# A nanobody against the strands of a bacterial N-acetyltransferase

The target is a bacterial N-acetyltransferase, possibly a single domain of a larger protein, and the binder is a nanobody (VHH). All structures and all gains or losses in binding described here come from computation, and none has been checked by experiment.

Target sequence: MTIQQSDDGKHGTFQLFEGKVLAGEMAYTWAGDEMLIIDHTDVNEDFRGQGVGRKLLDELIAFVRERQVKVIPLCPFAKSVFDKDPSIRDVLKV

Starting nanobody: EVQLVESGGGLVQPGGSLRLSCAASGRTDILFVMAWFRQAPGQEREFVAGIFVDIGVSLYADSVRGRFTNSRDNSKNTLYLQMNSLRAEDTAVYYCAAIRKGIKSGYYEAEKYHYWGQGTLVTVSS

Predicted structure:
């Protein structure tokens, strides 16, 4: 599986592919240069139970840590992971 | 269902300040984002500033960042736009707009907004 990122300066996505098949997508919106809003996560039904959402979130977390950007998880999936896992809360916007 | 009413527009000199208000009424519990857009003659509506209603996070267009500040009075469902250091290019009709819950993205895009006010004119001129 491979993750591809696209970003136009206002909106971006992380997409996880199994070959040519899109397994899932996590979308985000920039709120200035230092804050990023996780909008939604969509997982392909054929890939449910394979940790697609968490893989996408982990890639987004690595992206924001590298750039010292803070995250607001409006996406319910992402919010639930932050609520359960203290180890990634360093990137949350307070 | 949701009504937005702007006020506070007027004539102001360059470098001056003005504060706009947008009162929301009706089913305001369904609102996700409230925002200000502006439209100068011959131009498309342009995003100015927005706020996520429940979390209080603001978005700003680059052209107004540092000069304009939005804020919200939760008890009155009122969105404010404090406009400082006004310039001639800020002259426009300013519209209050809102997105209802359920939208996934597009917060900077006018075509994603479900509710619109009537507009209030701001003129920056000496």
């Amino acid at each position: 599986m491979t993750i591809q990122q696209s970003d136009d300066g206002k909106h971006g996505t992380f997409q996880l592919f199994e070959g040519k098949v899109l397994a899932g997508e996590m979308a985000y919106t920039w709120a200035g240069d230092e804050m990023l809003i996780i909008d939604h996560t969509d997982v392909n039904e054929d890939f449910r139970g394979q940790g697609v959402g968490r893989k996408l979130l982990d890639e987004l977390i690595a992206f924001v840590r590298e750039r010292q950007v803070k995250v607001i998880p409006l996406c319910p999936f992402a919010k639930s992971v932050f609520d359960k896992d203290p180890s990634i809360r360093d990137v949350l916007k307070v | 269902e949701v009504q937005l009413v702007e006020s506070g527009g007027g004539l102001v000199q360059p470098g001056g300040s003005l504060r706009l208000s947008c009162a929301a009424s009706g089913r305001t519990d369904i609102l996700f984002v409230m925002a200000w857009f502006r439209q100068a003659p011959g131009q498309e509506r342009e995003f100015v500033a927005g706020i996520f209603v429940d979390i209080g996070v603001s978005l700003y267009a680059d052209s107004v960042r540092g000069r304009f500040t939005n804020s919200r009075d939760n008890s009155k469902n009122t969105l404010y736009l404090q406009m400082n250091s006004l310039r001639a290019e800020d002259t426009a009709v300013y519209y209050c707009a809102a997105i209802r819950k359920g939208i996934k993205s597009g917060y900077y895009e006018a075509e994603k907004y479900h509710y619109w006010g009537q507009g209030t004119l701001v003129t920056v001129s000496s």

The site lies across several strands and their adjoining loops. Target I37, I72 and L74 offer a hydrophobic patch, beside a more polar area that includes target K10, H11, T29, D39, H40 and D42. Residues are numbered sequentially along each chain, without an antibody numbering scheme.

In the starting nanobody, F32 of CDR1 and F52, I55 and V57 of CDR2 cover the hydrophobic patch, while L59 touches target A31. CDR3 meets the polar area through K104, Y107 and Y108, with K104 forming a salt bridge to target D42. Each candidate is made from, and compared with, the best design so far, called the baseline.

## 1. I55->F/V57->Y

The candidate I55->F/V57->Y scores far below the starting design. In CDR2, I55 rests on target L74 and V57 on target I72, but with both enlarged the model cannot place the nanobody reliably. The rings may crowd the patch, though neither can be blamed individually.

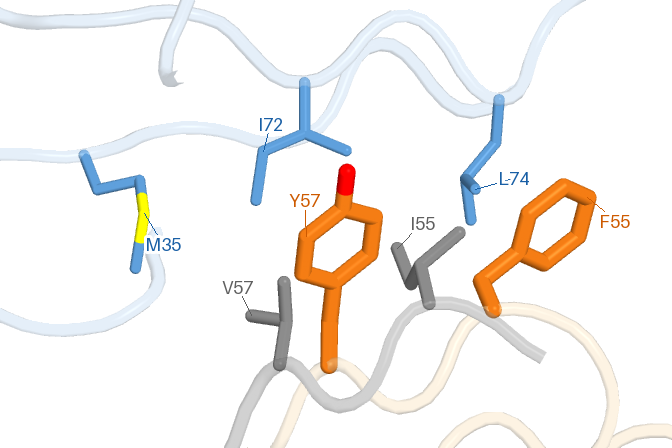
I55->F/V57->Y is shown near target M35, I72 and L74, with old side chains gray, new ones orange and target residues blue. Each close-up shows one of several predicted models, with close polar atoms joined by dashes; the discussion ignores those that don't recur across predictions.

## 2. S105->E/Y108->W

S105->E/Y108->W, in CDR3, is predicted to weaken binding severely. S105 only grazes target H11 and D39, whereas Y108 lies against target K10 and T29 and hydrogen-bonds to the backbone of target W30. No dependable pose emerges for the candidate. Glutamate near an aspartate could be repelled, and tryptophan could be too bulky.

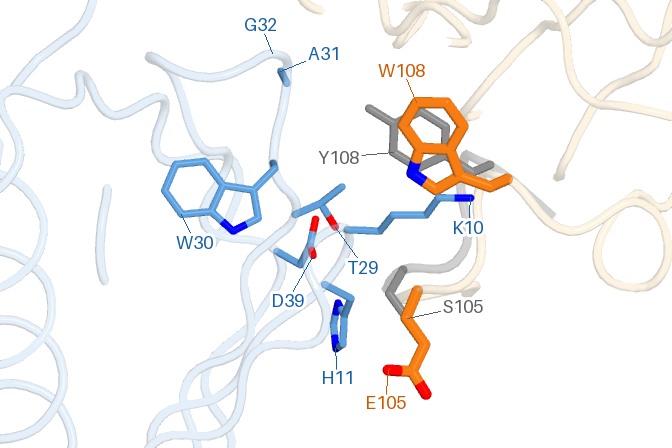
S105->E/Y108->W is shown with target K10, H11, T29, W30 and D39.

## 3. F32->Y

F32->Y makes a much poorer predicted binder. This CDR1 ring touches target L74 both before and after, so the contacts do not explain the drop. The added hydroxyl finds no hydrogen-bond partner on the target, which could be costly if it is partly buried.

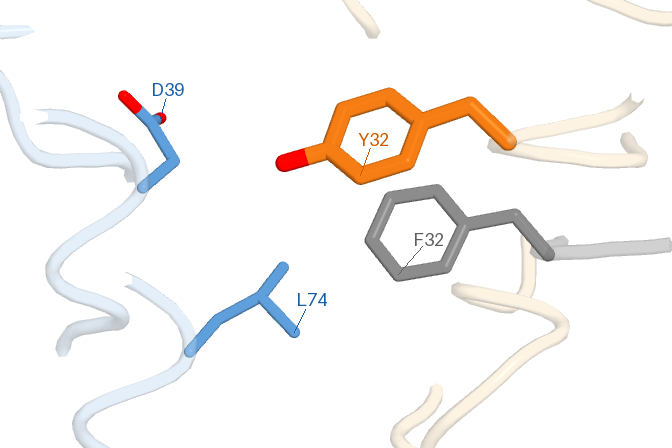
F32->Y is shown beside target D39 and L74.

## 4. F52->Y

F52->Y is predicted to strengthen binding. The CDR2 ring keeps its hold on target I37 and L74, and its new hydroxyl hydrogen-bonds to target T29 and D39. Nearby, V57 gains contact with target I37 and L59 with target T29, although Y107 loses its hydrogen bond to target D39. Tyrosine seems well suited to this border between nonpolar and polar surface. The candidate becomes the baseline.

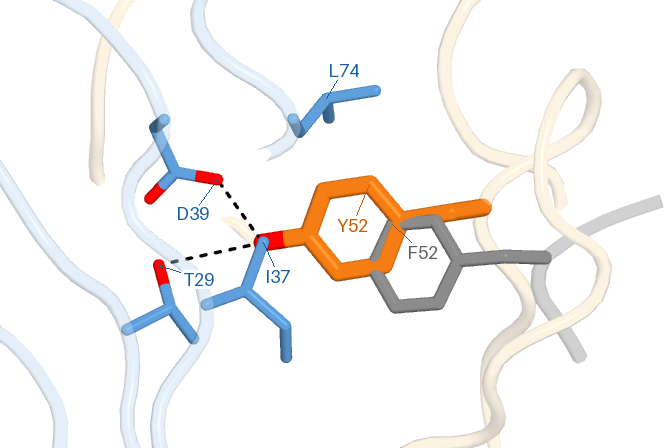
F52->Y is shown among target T29, I37, D39 and L74.

## 5. Y108->V

With Y108->V, the nanobody is far less likely to bind, by the model. The tyrosine spans target K10 and T29 and reaches the backbone of target W30; with valine, the binding pose becomes uncertain. A short, branched side chain probably cannot replace the ring's broad surface.

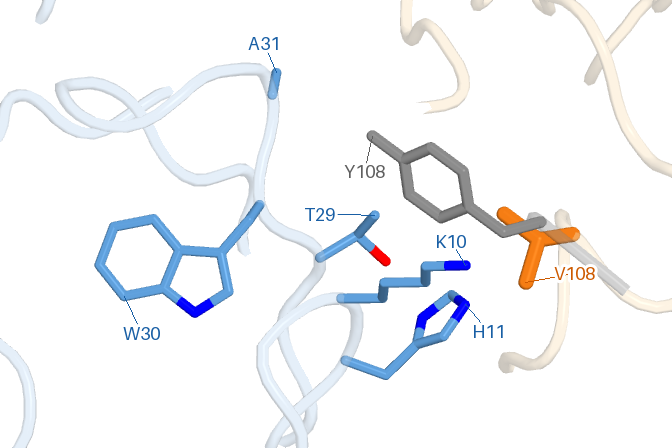
Y108->V is shown with target K10, H11, T29, W30 and A31.

## 6. I103->V/G106->S

I103->V/G106->S scores about level with the baseline and is not kept. Neither isoleucine nor valine at CDR3 position 103 touches the target consistently. At 106, serine lies against target H11, replacing a hydrogen bond from the glycine backbone, and Y107 loses contact with target T29. Together these changes appear to balance.

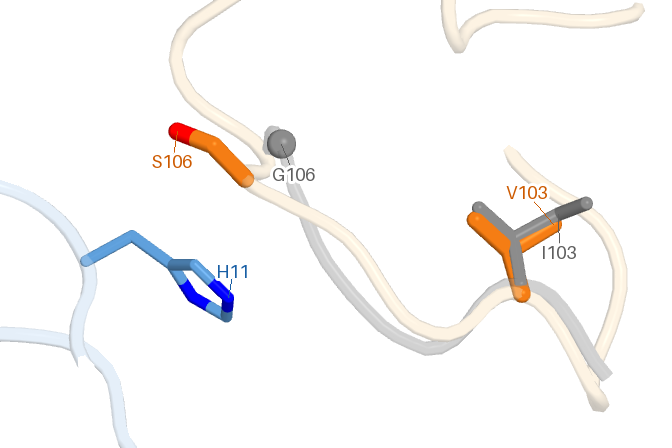
I103->V/G106->S is shown with target H11.

## 7. L59->Y

L59->Y is predicted to diminish binding sharply. The CDR2 leucine sits against target T29 and A31, and the tyrosine version yields no trustworthy pose. A long, rigid ring may not fit so close to these small residues.

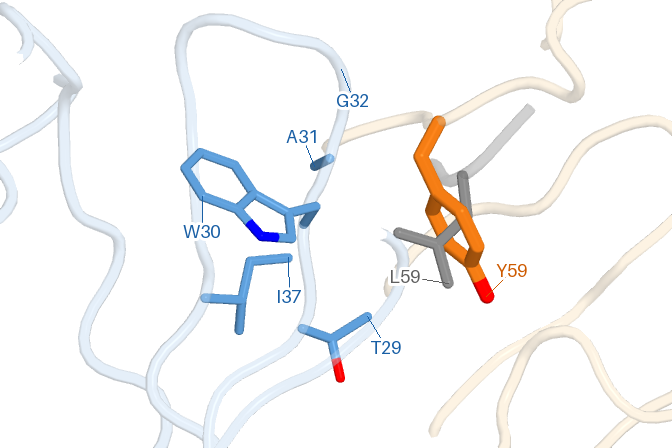
L59->Y is shown near target T29, W30, A31, G32 and I37.

## 8. Y108->E

Y108->E scores far below the baseline. Glutamate touches and hydrogen-bonds to target H11, but abandons the tyrosine's contacts with target K10, T29 and W30. Y107 also slips off target T29. One new polar link is apparently poor compensation for the ring.

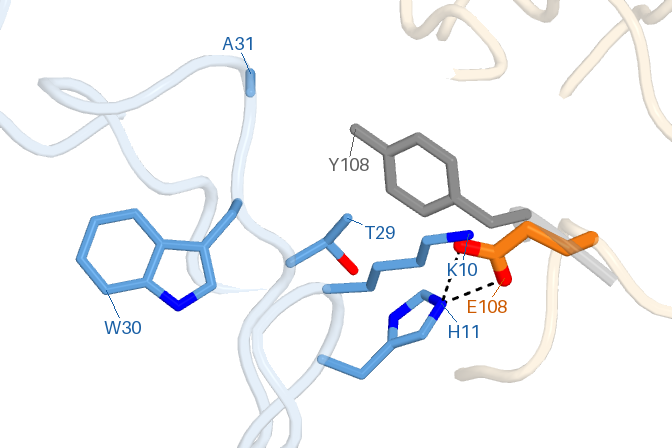
Y108->E is shown with target K10, H11, T29, W30 and A31.

## 9. G106->R

G106->R gives a better predicted binder and becomes the baseline. Arginine lies against target H11, where glycine offered a backbone hydrogen bond. The wider interface adjusts: F32 reaches target D39, and I55 reaches target I37 and I72. Meanwhile V57 leaves target I72, Y107 leaves target D39, and Y108 trades its hydrogen bond to target W30 for one to target D8. The gain may owe something both to the long, positive side chain and to this resettling.

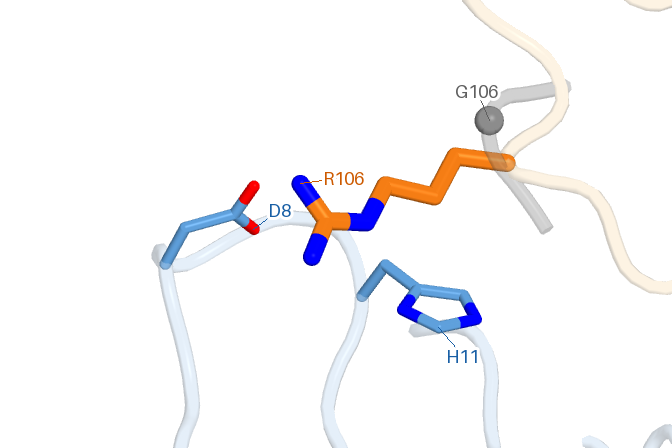
G106->R is shown beside target D8 and H11.

## 10. Y52->W

Y52->W is predicted to weaken binding greatly. Tryptophan still covers target T29, I37 and L74, but loses both hydrogen bonds, to target T29 and D39. L59 also loses contact with target T29, and K104 fits less closely against target D42. Extra ring area seems no substitute for a well-placed hydroxyl.

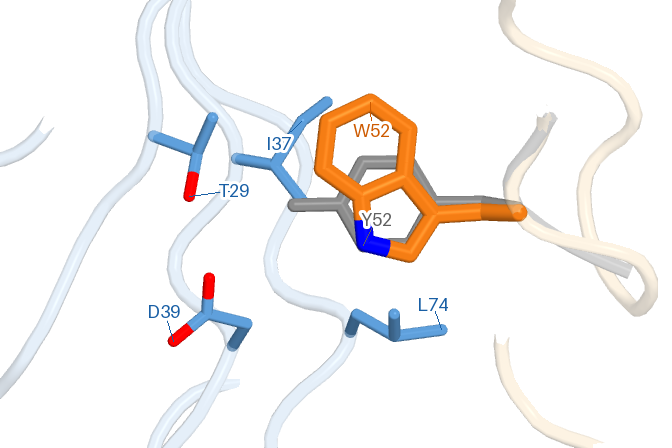
Y52->W is shown among target T29, I37, D39 and L74.

## 11. Y107->F

Y107->F leaves the nanobody much less likely to bind, by the model. The CDR3 ring stays on target T29 but loses target K10, while Y52 packs less against target D39 and K104 less against target D42. The removed hydroxyl has no hydrogen bond to the target in this baseline, so the contacts only partly explain so large a loss.

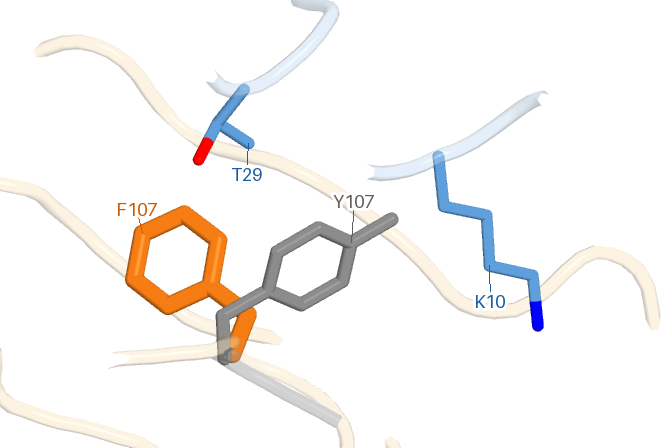
Y107->F is shown beside target K10 and T29.

## 12. R106->K

R106->K leaves predicted binding essentially unchanged, and arginine stays. Lysine rests against target H11 just as arginine does. This suggests that a long, positively charged side chain suffices, with no special need for arginine's guanidinium group.

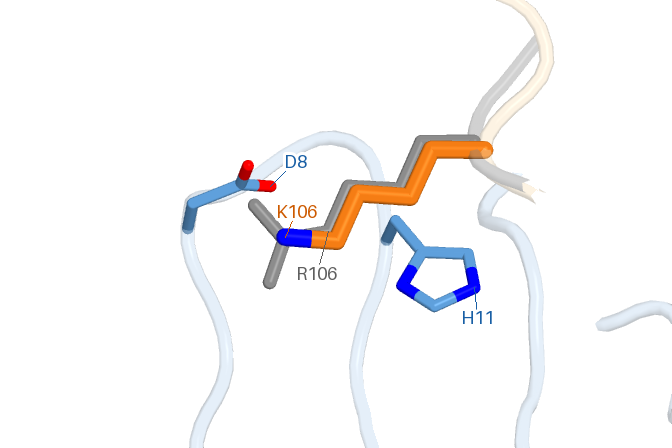
R106->K is shown beside target D8 and H11.

## 13. F32->Y/Y108->F

F32->Y/Y108->F scores roughly the same as the baseline and is set aside. Y32 stays on target L74 and, unlike in candidate 3, hydrogen-bonds to target D39. F108 keeps target K10 but loses target H11 and the hydrogen bond to target D8; R106 takes up both, with a hydrogen bond and a salt bridge respectively. The hydroxyl at 108 may be dispensable, or a gain at 32 may mask its loss.

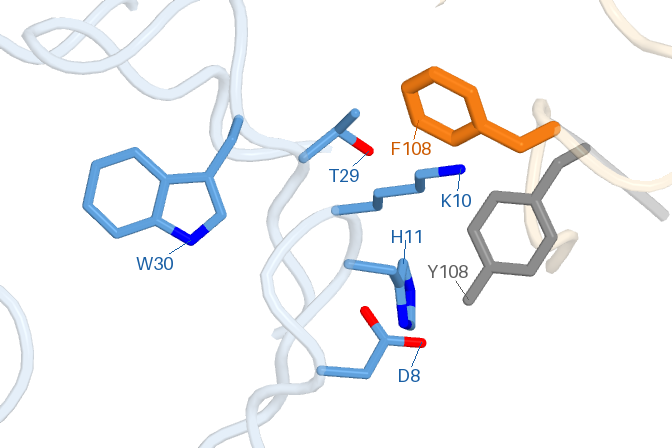
The Y108->F mutation is shown with target D8, K10, H11, T29 and W30.

## 14. V57->I/R106->H

V57->I/R106->H is a far poorer predicted binder. I57 keeps target I37 and adds target I72, while H106 still touches target H11. Elsewhere, F32 loses target D39, I55 loses target I72 and Y107 loses target K10. The larger residue at 57 may displace I55, or the shorter, mostly neutral histidine may serve poorly at 106; the pair cannot separate these possibilities.

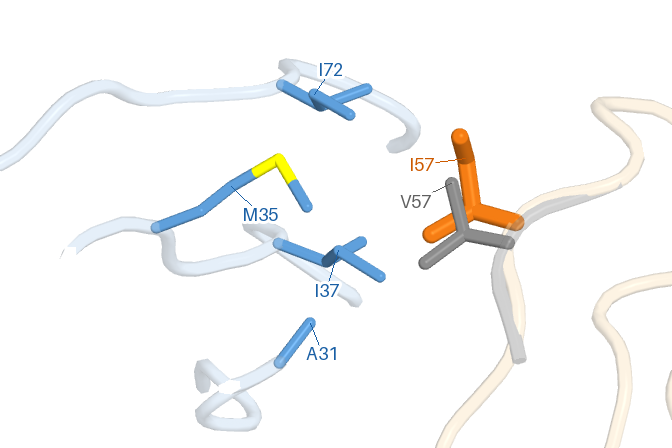
The V57->I mutation is shown near target A31, M35, I37 and I72.

## 15. Y107->K/Y108->H

Y107->K/Y108->H is predicted to diminish binding. K107 forms a salt bridge with target D39 but gives up target K10 and T29. H108 retains target K10 while losing target D8 and H11. Although R106 also pairs with target D8, the added charge pairs do not appear to repay the loss of two tyrosines.

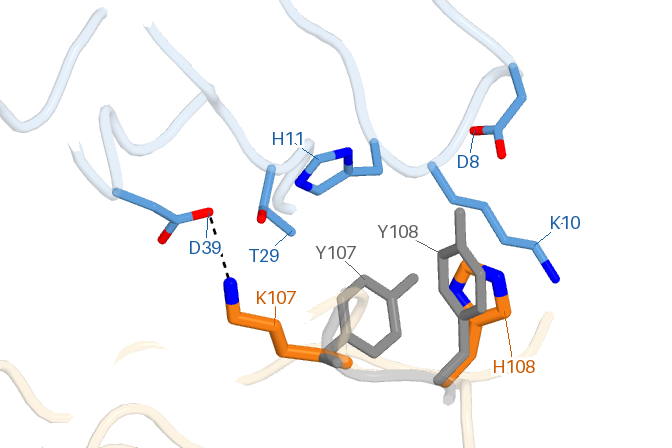
Y107->K/Y108->H is shown with target D8, K10, H11, T29 and D39.

## 16. F32->Y/I103->G

F32->Y/I103->G is predicted to boost binding, and both mutations enter the baseline. Y32 keeps the phenylalanine's contacts with target D39 and L74 and adds a hydrogen bond to target D39. Y52 packs less against that aspartate but remains hydrogen-bonded to it. G103 just brushes target H40, where isoleucine made no lasting contact, and may let CDR3 settle more freely. Neither mutation can claim the gain alone, but the contrast with candidate 3 suggests that Y32 depends on its surroundings.

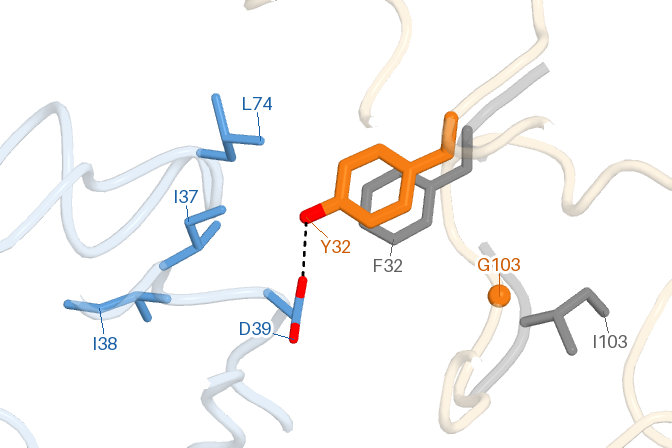
F32->Y/I103->G is shown with target I37, I38, D39 and L74.

## 17. Y52->S

Y52->S scores far below the baseline. Serine barely reaches target L74, losing the tyrosine's packing on target T29 and I37 and its hydrogen bonds to target T29 and D39. The nanobody shifts: Y32 leaves target D39 for target P76 and the backbone of target L74, and I55 loses target I37. The hydroxyl at 52 apparently needs a ring to position it.

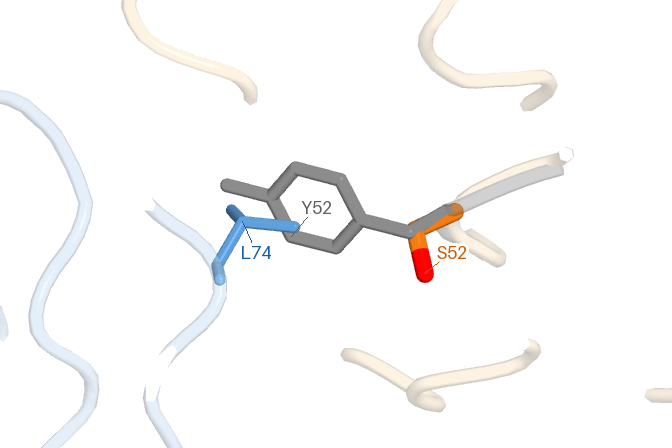
Y52->S is shown near target L74, with the old binder laid onto the new pose.

## 18. Y107->R

Y107->R is predicted to weaken binding heavily. Arginine leaves target K10 and T29, forming a salt bridge with target D39 and a backbone hydrogen bond to target H11. R106 pairs with target D8, but Y108 loses its hydrogen bond there, and Y32 packs less against target D39. As with lysine, reaching the aspartate seems not to offset the lost tyrosine contacts.

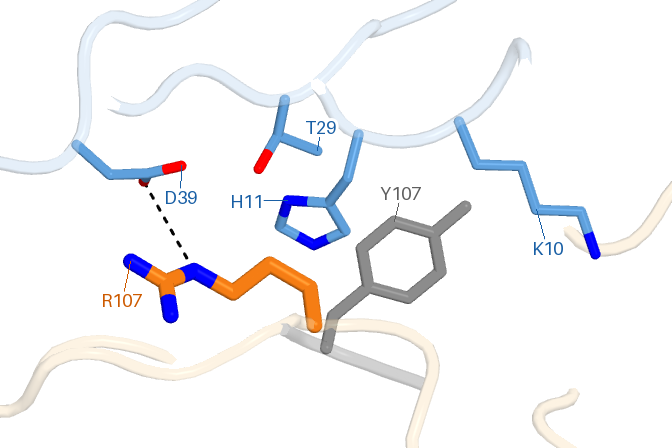
Y107->R is shown with target K10, H11, T29 and D39.

## 19. L59->I

L59->I makes the nanobody less likely to bind, by the model. Isoleucine keeps target A31 but loses target T29, and I55 comes away from target I37. The two isomers have the same size, so the position of the branch probably matters.

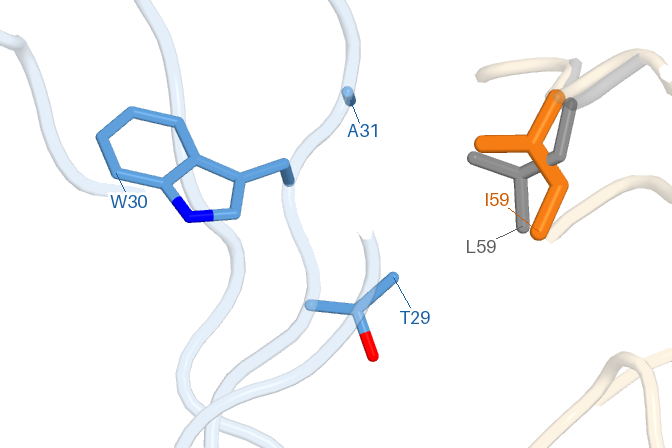
L59->I is shown beside target T29, W30 and A31.

## What this target wants from a binder

The best design is candidate 16, which carries F32->Y/F52->Y/I103->G/G106->R. It is a far better predicted binder than the starting nanobody, and its interface is modelled with confidence.

Final nanobody: EVQLVESGGGLVQPGGSLRLSCAASGRTDILYVMAWFRQAPGQEREFVAGIYVDIGVSLYADSVRGRFTNSRDNSKNTLYLQMNSLRAEDTAVYYCAAIRKGGKSRYYEAEKYHYWGQGTLVTVSS

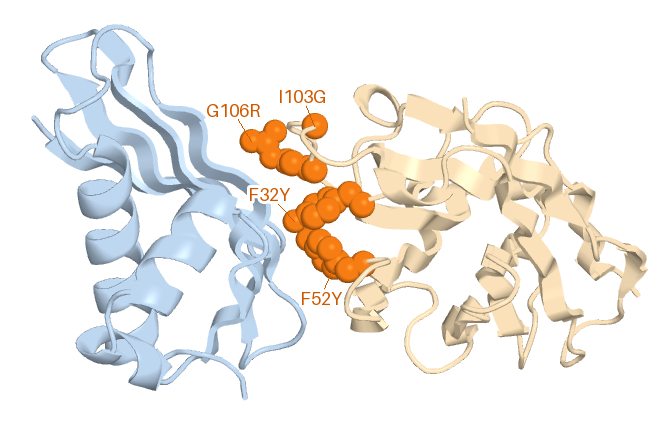
The final complex is shown with the target pale blue, the binder pale orange and the side chains that differ from the start as orange spheres.

The predictions favor tyrosine at binder position 52, with its ring on target I37 and L74 and its hydroxyl bonded to target T29 and D39. Y32 complements it in a setting where it too can bond to target D39, and its gain comes together with G103. Around them, the aliphatic I55, V57 and L59 cover target A31, M35, I37, I72 and L74.

In CDR3, the predictions favor arginine or lysine at 106 against target H11, tyrosine at 107 across target K10 and T29, and tyrosine, or possibly phenylalanine, at 108 against target K10. K104 retains its salt bridge to target D42, though no candidate tests its importance.

The predictions argue against tryptophan or serine at 52, tyrosine or isoleucine at 59, aromatic rings at 55 and 57 together, and valine or glutamate at 108. They also disfavor giving up Y107, whether for phenylalanine or for a salt bridge to target D39.